An arginine on one of the helices of this lysozyme from Streptosporangiaceae is the site's most distinctive residue: in the starting model, both chains of an antibody Fv meet around it. Structures and outcomes here are all computed, with each variant judged by a prediction of its interface and none by an assay.

Target sequence: MIQGIDVSDWQGAIDWSAQAETDMEFAFARATEGDGVVDARFTENWAAMGRSGLVRGAYHVARPDGDPLTQARHFLDTVRLAPGDLAAVEFKRGDALPADRVAAFGRRWCAEVARRCGLRPLVWTHAHFAAEGHCEGLETYPLWITAPGHPMGRPAVPPPWHSWTIHQYAGSPIDLDFFAGTLAELLALGAPDKRAK

Starting antibody: VH: QVQLVQSGAEVKKPGSSVKVSCKASGYTKIYNYLHWVRQAPGQGLEWIGYIILGLDEKEYNQNFKDKATITADESTNTAYMELSSLRSEDTAFYFCARGRFTFDYWGQGTTVTVSS VL: DIQLTQSPSSLSASVGDRVTMSCKSSQSLYNSYDKVNLLAWYQQKPGKAPKLLIYWASHLDSGVPSRFSGSGSGTDFTLTISSLQPEDIATYYCHQDLDGITFGGGTKLEIK

The two are predicted to dock like this:
């Protein structure tokens, strides 16, 4: 059973030494939002997560009314991802755009991050947003579904996905996450493109 | 408490090889980076290379690329470093260390003595 | 490869003295992603593994006495002990993690 947490500056200071002593195996920290926001605690959280021995991830909060490549670059200018680190996008805002335009944003953001890092970012979303067509073409990226009203490990999987990778199953006072797989599979999400031999 | 526990001292003849182990003991998380560092008698610290546990991702100091081979056994939470074609200059303390950016856990060190 | 040059190679001072030692890098150690200089300082006593003192040029590791401080940026860095204590006898190494990993040659500190 592989569990983790996710945080932003809203949680305030986190005792990462204490988190490392629990059964938690991974953590995500908010890095950026839109084209210019940096989470006030990202540098502190990121460094402490790396020193704790948790598998660490960073996430970007998407603003689809802006340019996806500008936002991907802002994220990657803020976060140094190395082998074993994870990337994600929080993708729940339509910004009053048609669903196909929101989906196009998501595809472009994810493709740019994948191109630059060799990693497939996770897409964090909820079932209603995805079912409205906002996530077309994103099914090739791992799903991080938020469904706190469902039992751990049993979220509803919305189109266009057929399976989930991380279930955010509780949200207060801290977000709790459950990974669908083994520890080796979790680490593989952070492996850059295979180099044969 | 988490500790890095290394295998015991080794005495080897020139031309042979040696394999040093480094096992995490106690309650442990996945290690992202496990490094090997050597220190010849009376000398400074010299980084050899790292492996990321759980990934087959490695990097070596260019000076050790033909000398050292770093491996891991994830089922036992153990990293290994093999030194080949040993020479008297390979006589040193060998440390394993863990950390991203910095080395916050260190093994106790393993003495390798190469006697002619 | 990034080279680190420490000076002096050895240093002798009295208890209570302010002690400084230098680490110079062949290239800037500033990382624009983390907005920090990727330089650390370690203390090593004879027969023991090194102990981390300072990370990111100026951040004290947990449990390190406040008499230790790090400063500098880019290529020039300093470790300072504001009031030397007898237990500070050790060799001090700087370390960079910007491109590969290298250590400086060390500064051996002794009490007069």
């Amino acid at each position: 059973m592989i569990q983790g947490i996710d945080v932003s500056d809203w949680q305030g200071a986190i005792d990462w030494s204490a988190q490392a002593e629990t059964d938690m195996e991974f953590a995500f920290a908010r890095a950026t939002e839109g084209d210019g926001v940096v989470d006030a605690r990202f540098t502190e959280n990121w460094a402490a997560m790396g020193r704790s021995g948790l598998v660490r991830g960073a996430y970007h909060v998407a603003r689809p009314d802006g340019d996806p490549l500008t936002q991907a670059r802002h994220f990657l200018d803020t976060v140094r991802l190395a082998p074993g680190d994870l990337a994600a996008v929080e993708f729940k805002r339509g910004d009053a755009l048609p669903a196909d335009r929101v989906a196009a944003f998501g595809r472009r953001w994810c493709a740019e991050v994948a191109r630059r890092c060799g990693l497939r970012p996770l897409v964090w979303t909820h079932a209603h947003f995805a079912a409205e067509g906002h996530c077309e073409g994103l099914e090739t990226y791992p799903l991080w579904i938020t469904a706190p009203g469902h039992p751990m490990g049993r979220p509803a999987v919305p189109p266009p996905w057929h399976s989930w990778t991380i279930h955010q199953y509780a949200g207060s006072p801290i977000d709790l996450d459950f990974f669908a797989g083994t520890l080796a599979e979790l680490l593989a999400l952070g492996a850059p493109d295979k180099r044969a031999k | 408490q988490v500790q890095l526990v290394q295998s015991g001292a080794e005495v080897k003849k020139p031309g042979s090889s040696v394999k040093v182990s480094c096992k995490a003991s106690g309650y442990t998380k996945i290690y992202n980076y496990l490094h090997w560092v050597r220190q010849a008698p009376g000398q400074g610290l010299e980084w050899i290379g790292y492996i990321i546990l759980g990934l087959d991702e490695k990097e070596y100091n260019q000076n050790f690329k033909d000398k050292a081979t770093i491996t891991a056994d994830e089922s036992t939470n153990t990293a290994y470093m093999e030194l080949s074609s040993l020479r008297s200059e390979d006589t040193a303390f060998y440390f394993c260390a863990r950390g991203r950016f910095t080395f916050d856990y260190w093994g106790q060190g393993t003495t390798v003595t190469v006697s002619s | 490869d990034i080279q680190l040059t420490q000076s002096p190679s050895s240093l002798s001072a009295s208890v209570g003295d302010r002690v400084t030692m230098s680490c110079k890098s062949s290239q800037s150690l500033y990382n624009s992603y983390d907005k920090v200089n990727l330089l650390a300082w370690y203390q090593q006593k004879p027969g023991k593994a090194p102990k981390l003192l300072i990370y990111w040029a100026s951040h004290l590791d947990s449990g390190v006495p406040s008499r230790f401080s790090g400063s500098g940026s880019g290529t020039d860095f300093t470790l300072t002990i504001s009031s030397l204590q007898p237990e500070d006898i050790a060799t001090y190494y700087c370390h960079q993690d910007l491109d590969g990993i290298t250590f400086g040659g060390g500064t051996k500190l002794e009490i007069k």

Numbering is sequential along each chain, with no antibody scheme. Antibody residues are marked heavy or light, and all others belong to the target.

That arginine, Arg51, forms a salt bridge with light Asp61, hydrogen-bonds to heavy Thr102 and rests against light Tyr55. To its sides, CDR-H1 reaches the backbone of Thr22 and Met24, CDR-H2 covers Pro83, and CDR-L1 lies along Asp77 to Arg80. Each variant is compared with the baseline, the best design up to that point.

## Heavy Phe101Tyr

Heavy Phe101, in CDR-H3, only grazes Arg56. With tyrosine there, the variant scores far above the starting design and becomes the baseline. The ring now packs against Ala47, Gly50 and Arg51, and the residue hydrogen-bonds to Arg56. The added hydroxyl probably gives the ring a polar anchor that settles it against the helix.

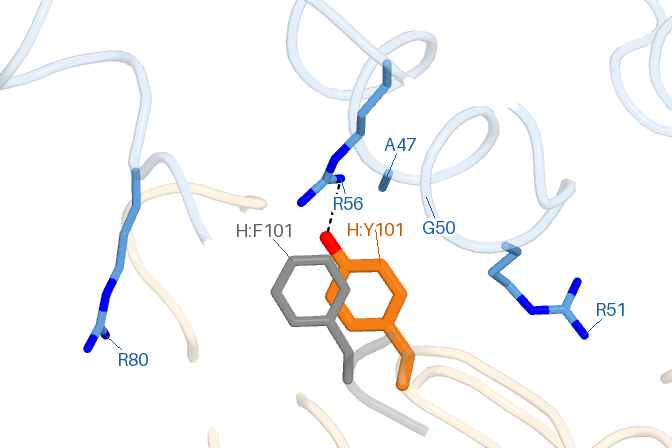
Heavy Phe101Tyr near Ala47, Gly50, Arg51 and Arg56, with the old side chain gray, the new one orange and target residues blue. The close-ups each come from a single predicted structure, whose polar contacts are dashed; the text goes by what most predictions agree on, which may be fewer bonds.

## Light Asp34Ser

Light Asp34, in CDR-L1, brushes Thr43, Trp46 and Ala47. Computed binding goes down sharply with serine, and the swap is dropped. The model cannot place the antibody with confidence, and the aspartate's faint contacts do not explain so large an effect.

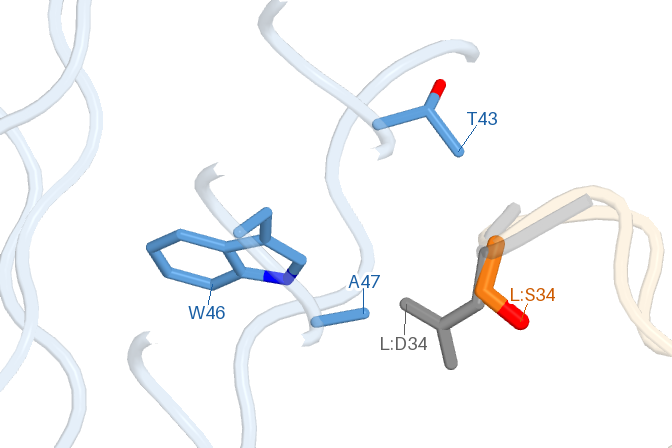
Light Asp34Ser, laid onto the baseline's pose beside Thr43, Trp46 and Ala47.

## Light Asn31Asp + Tyr33Phe

In the same loop, light Asn31 has no steady partner, while light Tyr33 lies on Asp77, Thr78, Val79 and Arg80. The pair outperforms the baseline in silico and is carried forward. Light Asp31 forms a salt bridge with Arg80, as light Asp34 now does too, and light Phe33 stays on Thr78 to Arg80. Charge pairing is a plausible reason, though neither swap is tested alone.

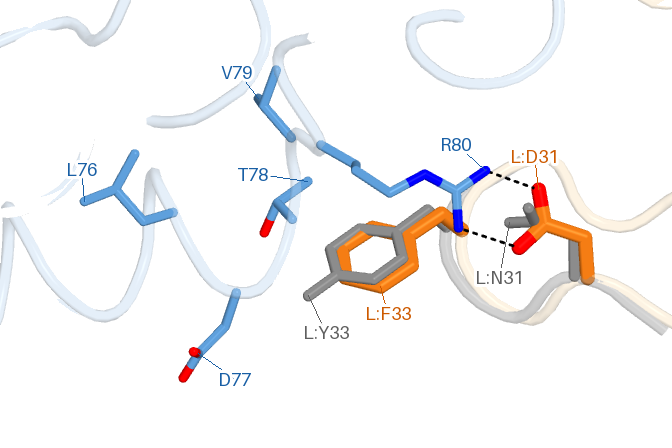
Light Asn31Asp + Tyr33Phe along Leu76 to Arg80.

## Heavy Lys29Val + Asn32Phe, light Asp31Glu + Phe33Asn

Heavy Lys29 hydrogen-bonds to the backbone of Ala20, Thr22 and Met24, and heavy Asn32 just reaches Leu187. Light Asp31 and light Phe33 both hold Arg80. This variant is expected to be a much weaker binder and is set aside. No reliable pose emerges. Anchors in two loops change at once, so the loss cannot be assigned to one swap.

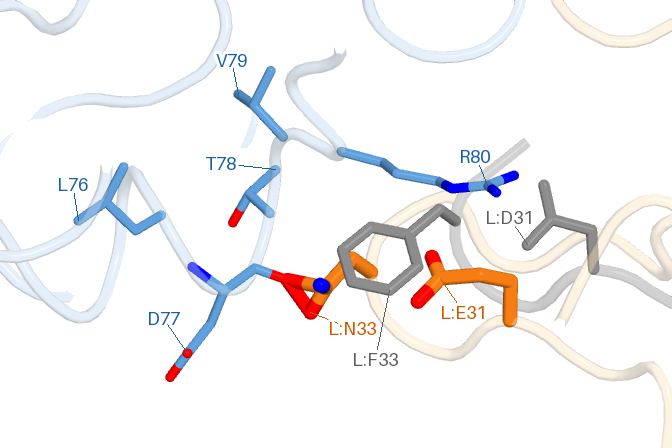
Light Asp31Glu + Phe33Asn beside Leu76 to Arg80.

## Heavy Lys29Leu

Here heavy Lys29 changes alone. Besides its three backbone partners, it packs against Ala20 and Leu54. The predicted effect is strongly negative, and the lysine stays. Again the complex has no dependable pose. Leucine has no amine to offer backbone carbonyls, and its branched side chain may fit poorly here, but these possibilities are not separated.

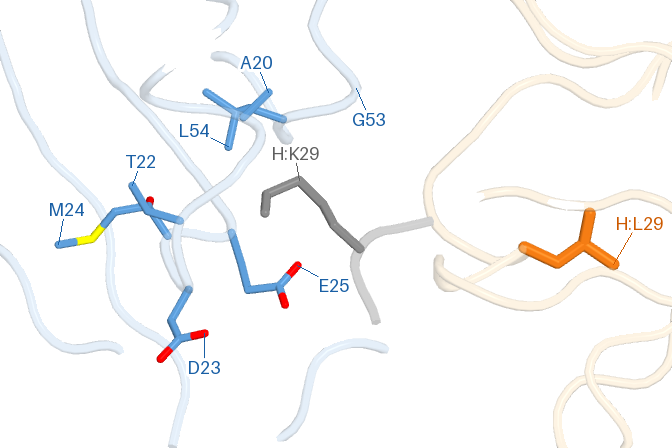
Heavy Lys29Leu, laid onto the baseline's pose near Ala20, Thr22, Met24 and Leu54.

## Light Phe33Arg

Light Phe33 covers Thr78, Val79 and Arg80. Arginine in its place scores below the baseline and is not kept. It touches Asp77, Thr78 and Arg80 but loses Val79, while light Leu98 gains a backbone hydrogen bond with Arg80. A flexible cation beside Arg80 probably suits this surface less well than a neutral ring.

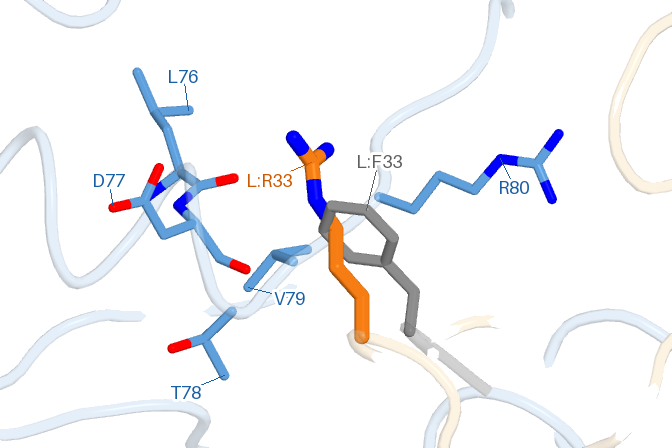
Light Phe33Arg against Asp77, Thr78, Val79 and Arg80.

## Heavy Ile30Pro

Heavy Ile30, in CDR-H1, makes only glancing contact with Gly53 in the baseline. Computed binding goes up with proline, which is adopted. It packs against Glu25 and Val55, and elsewhere heavy Asp104 gains a salt bridge with Arg51. Proline restricts the backbone, so it may hold the loop in a shape that fits this surface.

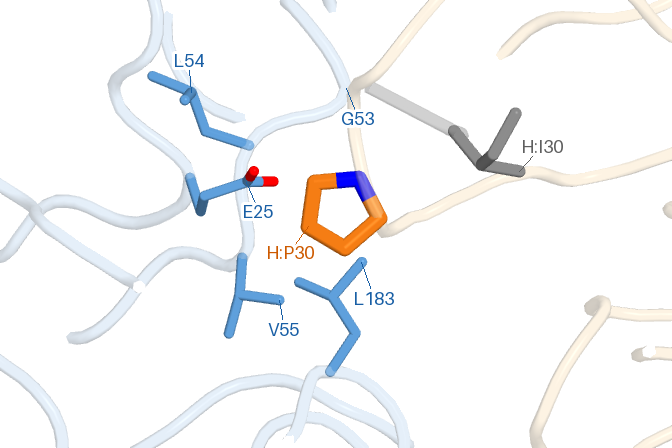
Heavy Ile30Pro near Glu25, Gly53 and Val55.

## Heavy Tyr31Ile

Heavy Tyr31 shares a backbone-to-backbone hydrogen bond with Gly53, bonds to the backbone of Pro83, and packs on Pro83 and Gly84. The isoleucine variant scores about level with the baseline and is not adopted. The Gly53 bond, which needs no particular side chain, survives, and packing shifts to Gly53, Val55 and Gly84. Heavy Asp104 loses its salt bridge. Gains and losses seem to balance.

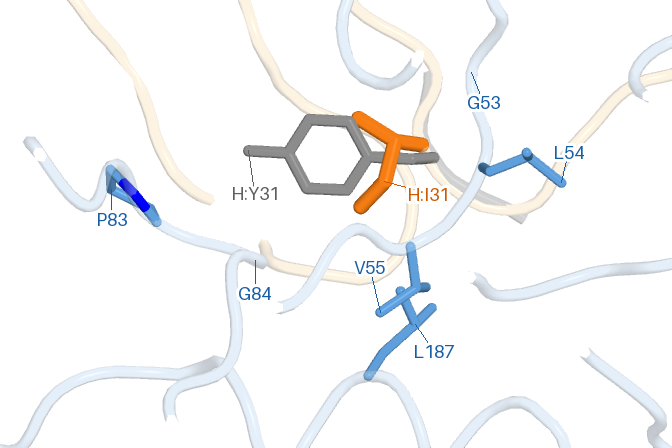
Heavy Tyr31Ile among Gly53, Val55, Pro83 and Gly84.

## Heavy Asp104Asn, light Asp61Tyr

Both aspartates, one in CDR-H3 and one in CDR-L2, form salt bridges with Arg51. Replacing them gives a variant that underperforms badly in silico, so the baseline stands. Heavy Asn104 has no steady contact, and light Tyr61 hardly reaches Arg51. Leaving the arginine without an acidic partner is the likely cost. Because heavy Asp104 lost its bridge in the previous variant without harm, one partner may be enough.

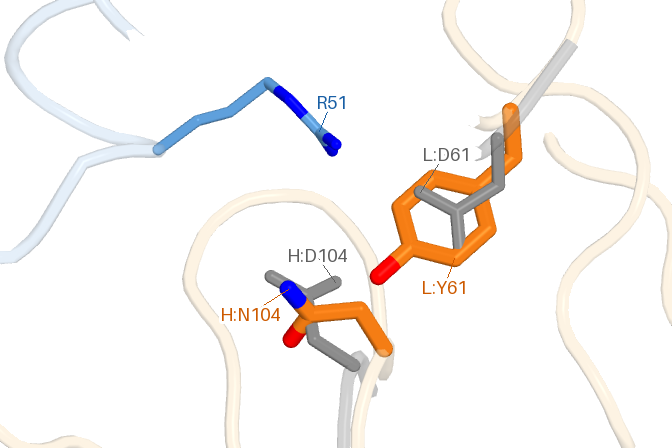
Heavy Asp104Asn and light Asp61Tyr around Arg51.

## Heavy Tyr31Ile, light Val36Ile + Asp61Glu + Ile101Val

Heavy Tyr31 sits at Gly53, Pro83 and Gly84, and light Asp61 pairs with Arg51. Light Val36 and light Ile101 have no steady target contact. The predicted effect is positive, and all four swaps enter the baseline.

Heavy Ile31 keeps the Gly53 bond and packs on Val55, light Ile36 skims Ala47, and light Val101 stays clear of the target. Light Glu61 maintains the Arg51 bridge while heavy Asp104 loses its own. Heavy Tyr31Ile was neutral alone, so the gain probably involves the light swaps, perhaps through glutamate's longer reach.

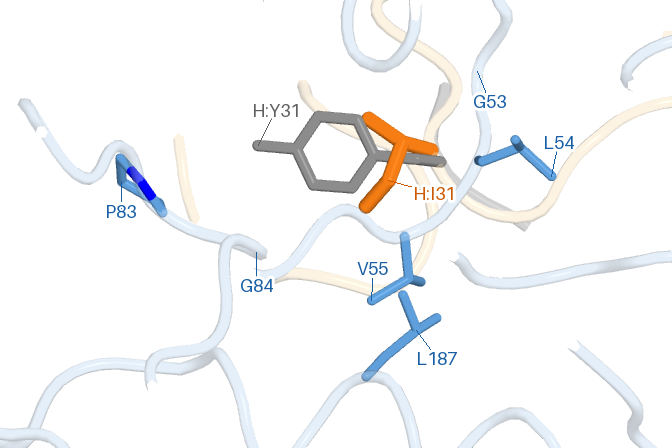
Heavy Tyr31Ile near Gly53, Val55, Pro83 and Gly84.

## Heavy Lys29Pro

Heavy Lys29 still bonds to the backbone of Ala20, Thr22 and Met24 and packs on Ala20, Gly53 and Leu54. With proline, computed binding is about unchanged, and the lysine is retained. Heavy Pro29 touches only Gly53, while heavy Pro30 shifts from Val55 to Leu54.

The lysine's hydrogen bonds are therefore dispensable in this setting, and their loss alone may not explain the leucine result. Proline might compensate by stiffening the loop, although the neighbouring residues have also changed since leucine was tried.

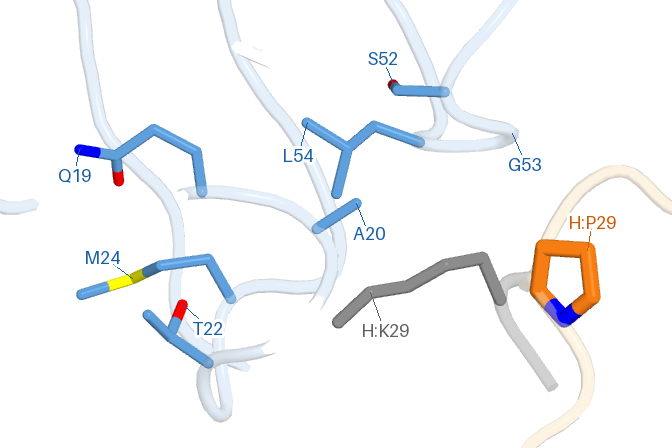
Heavy Lys29Pro near Ala20, Thr22, Met24 and Gly53.

## Heavy Tyr33Ile

Heavy Tyr33 lies at the fringe of Ala82 and Pro83. Isoleucine performs much like the baseline in silico and is left out. It makes no steady contact, which suggests the ring contributes little to the interface.

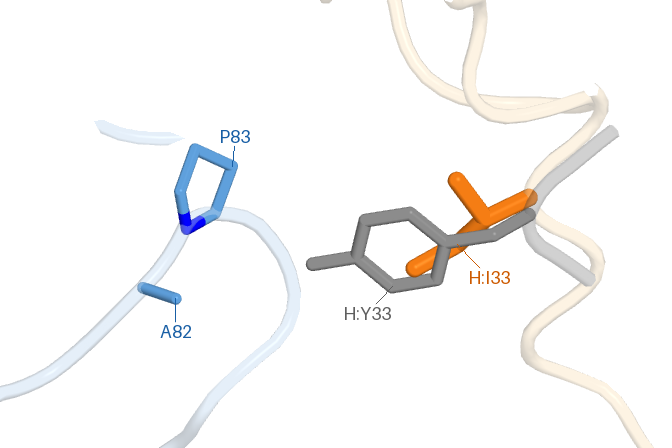
Heavy Tyr33Ile beside Ala82 and Pro83.

## Heavy Tyr27Ile, light Asp34Gly

Heavy Tyr27 hydrogen-bonds to the Thr22 backbone, and light Asp34 pairs with Arg80. The predicted effect is roughly neutral, so neither swap is kept. Both interactions disappear, with light Gly34 only brushing Thr43. Light Asp31, absent when serine was tried here, may now make a second acid at Arg80 unnecessary.

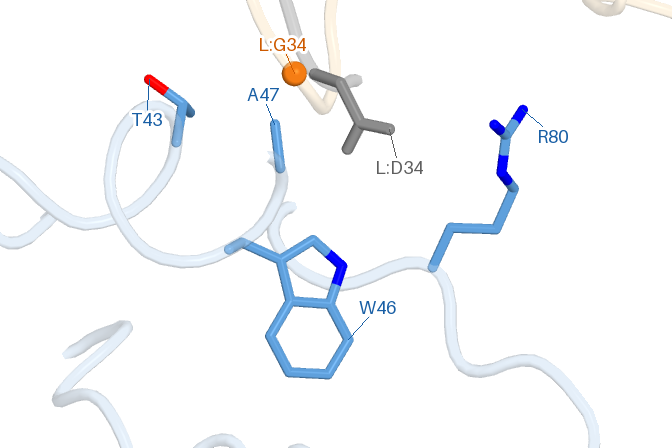
Light Asp34Gly near Thr43, Trp46, Ala47 and Arg80.

## Heavy Tyr27Trp + Arg100Ile, light Tyr55Trp + Glu61Gln

Heavy Tyr27 bonds to Thr22. Heavy Arg100 packs on Gly50 and pairs with Asp85, despite lying near the like charge of Arg56. Light Tyr55, a framework residue, and light Glu61 both engage Arg51. The variant scores far below the baseline and is discarded.

Heavy Trp27 moves to Ser52 and Gly53, heavy Ile100 keeps only Gly50, and light Trp55 stays on Arg51, which light Gln61 scarcely touches. Losing the salt bridges to Asp85 and Arg51 is the likeliest explanation, though the bulkier rings could contribute.

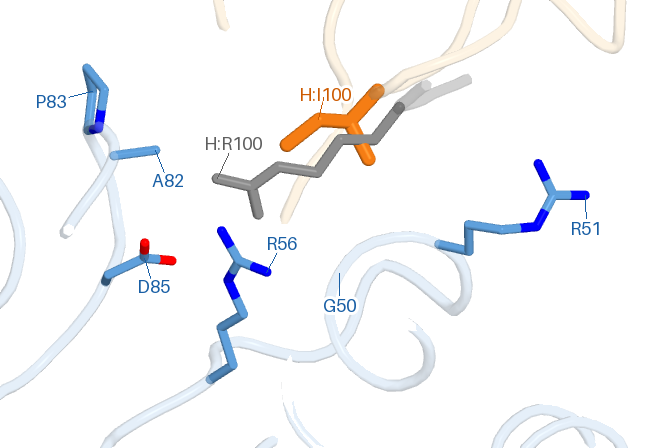
Heavy Arg100Ile near Gly50, Arg56 and Asp85.

## Heavy Glu57Asp

Heavy Glu57, in CDR-H2, rests on Pro83 and forms a salt bridge with Lys194. Computed binding holds about steady with aspartate, and the baseline is unchanged. The shorter side chain keeps Pro83 but loses Lys194, so that bridge appears to be worth little.

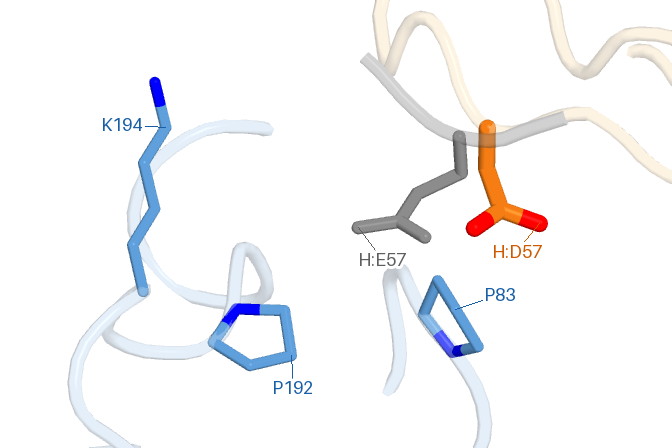
Heavy Glu57Asp near Pro83, Pro192 and Lys194.

## Heavy Leu34Ile + Thr102Ser + Phe103Leu, light Asp34Leu

Heavy Leu34 and heavy Phe103 have no steady target contact, heavy Thr102 now only grazes Arg51, and light Asp34 pairs with Arg80. This variant is expected to be a stronger binder and becomes the baseline. Light Leu34 trades the salt bridge for packing on Ala47, while contacts at the three heavy positions are unchanged. Covering that small nonpolar residue may help, but so may adjustments within the antibody, and no swap is isolated.

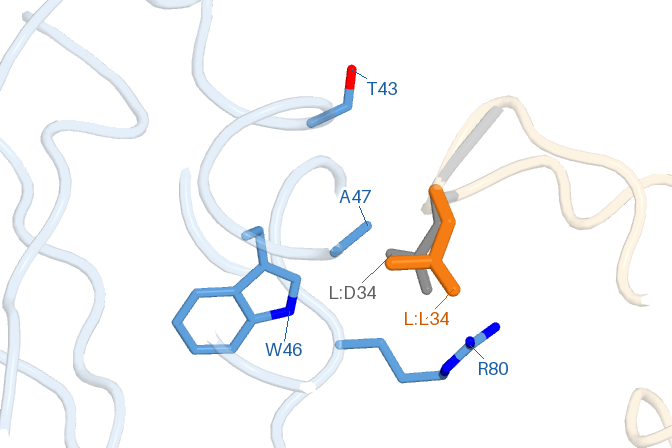
Light Asp34Leu near Thr43, Trp46, Ala47 and Arg80.

## Heavy Ile31Pro + Leu55Phe + Arg100Thr, light Asp31Glu

Heavy Ile31 holds the backbone bond with Gly53, and heavy Leu55 packs on Pro83 and Leu187. Heavy Arg100 pairs with Asp85, and light Asp31 with Arg80. Computed binding goes down steeply, and the swaps are rejected. The model finds no trustworthy arrangement. Proline lacks a backbone NH and could disrupt the Gly53 bond, and threonine cannot form a salt bridge, but any of the four might be responsible.

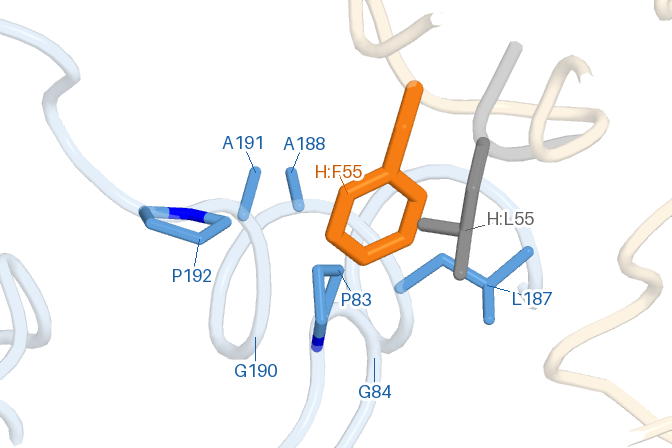
Heavy Leu55Phe near Pro83, Leu187 and Ala191.

## What the predictions favor

The best design is the baseline set by heavy Leu34Ile + Thr102Ser + Phe103Leu with light Asp34Leu. It also carries heavy Ile30Pro + Tyr31Ile + Phe101Tyr and light Asn31Asp + Tyr33Phe + Val36Ile + Asp61Glu + Ile101Val. It scores far above the start, with a confidently predicted interface.

Final sequence: VH: QVQLVQSGAEVKKPGSSVKVSCKASGYTKPINYIHWVRQAPGQGLEWIGYIILGLDEKEYNQNFKDKATITADESTNTAYMELSSLRSEDTAFYFCARGRYSLDYWGQGTTVTVSS VL: DIQLTQSPSSLSASVGDRVTMSCKSSQSLYDSFLKINLLAWYQQKPGKAPKLLIYWASHLESGVPSRFSGSGSGTDFTLTISSLQPEDIATYYCHQDLDGVTFGGGTKLEIK

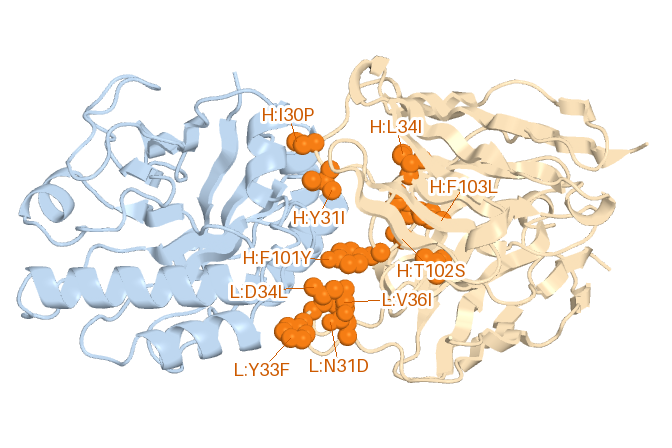
The final complex, with the target pale blue, the antibody pale orange and side chains that differ from the start as orange spheres.

At the centre, the predictions favor tyrosine at heavy 101, covering Ala47 to Arg51 and bonding to Arg56, and an acid at light 61 for Arg51. Along Asp77 to Arg80, they favor an aromatic ring at light 33 and aspartate at light 31, alongside which light 34 can be leucine against Ala47. In CDR-H1, they favor proline at heavy 30 against Val55, an intact backbone bond from heavy 31 to Gly53, and lysine at heavy 29, where proline is also tolerated. Arginine at heavy 100 for Asp85 and leucine at heavy 55 for Pro83 and Leu187 are worth keeping, though neither was changed alone. Heavy 27, 33 and 57 appear more forgiving.

The predictions argue against leaving Arg51 without an acidic partner, and against arginine at light 33, leucine at heavy 29 and, at least without light Asp31, serine at light 34.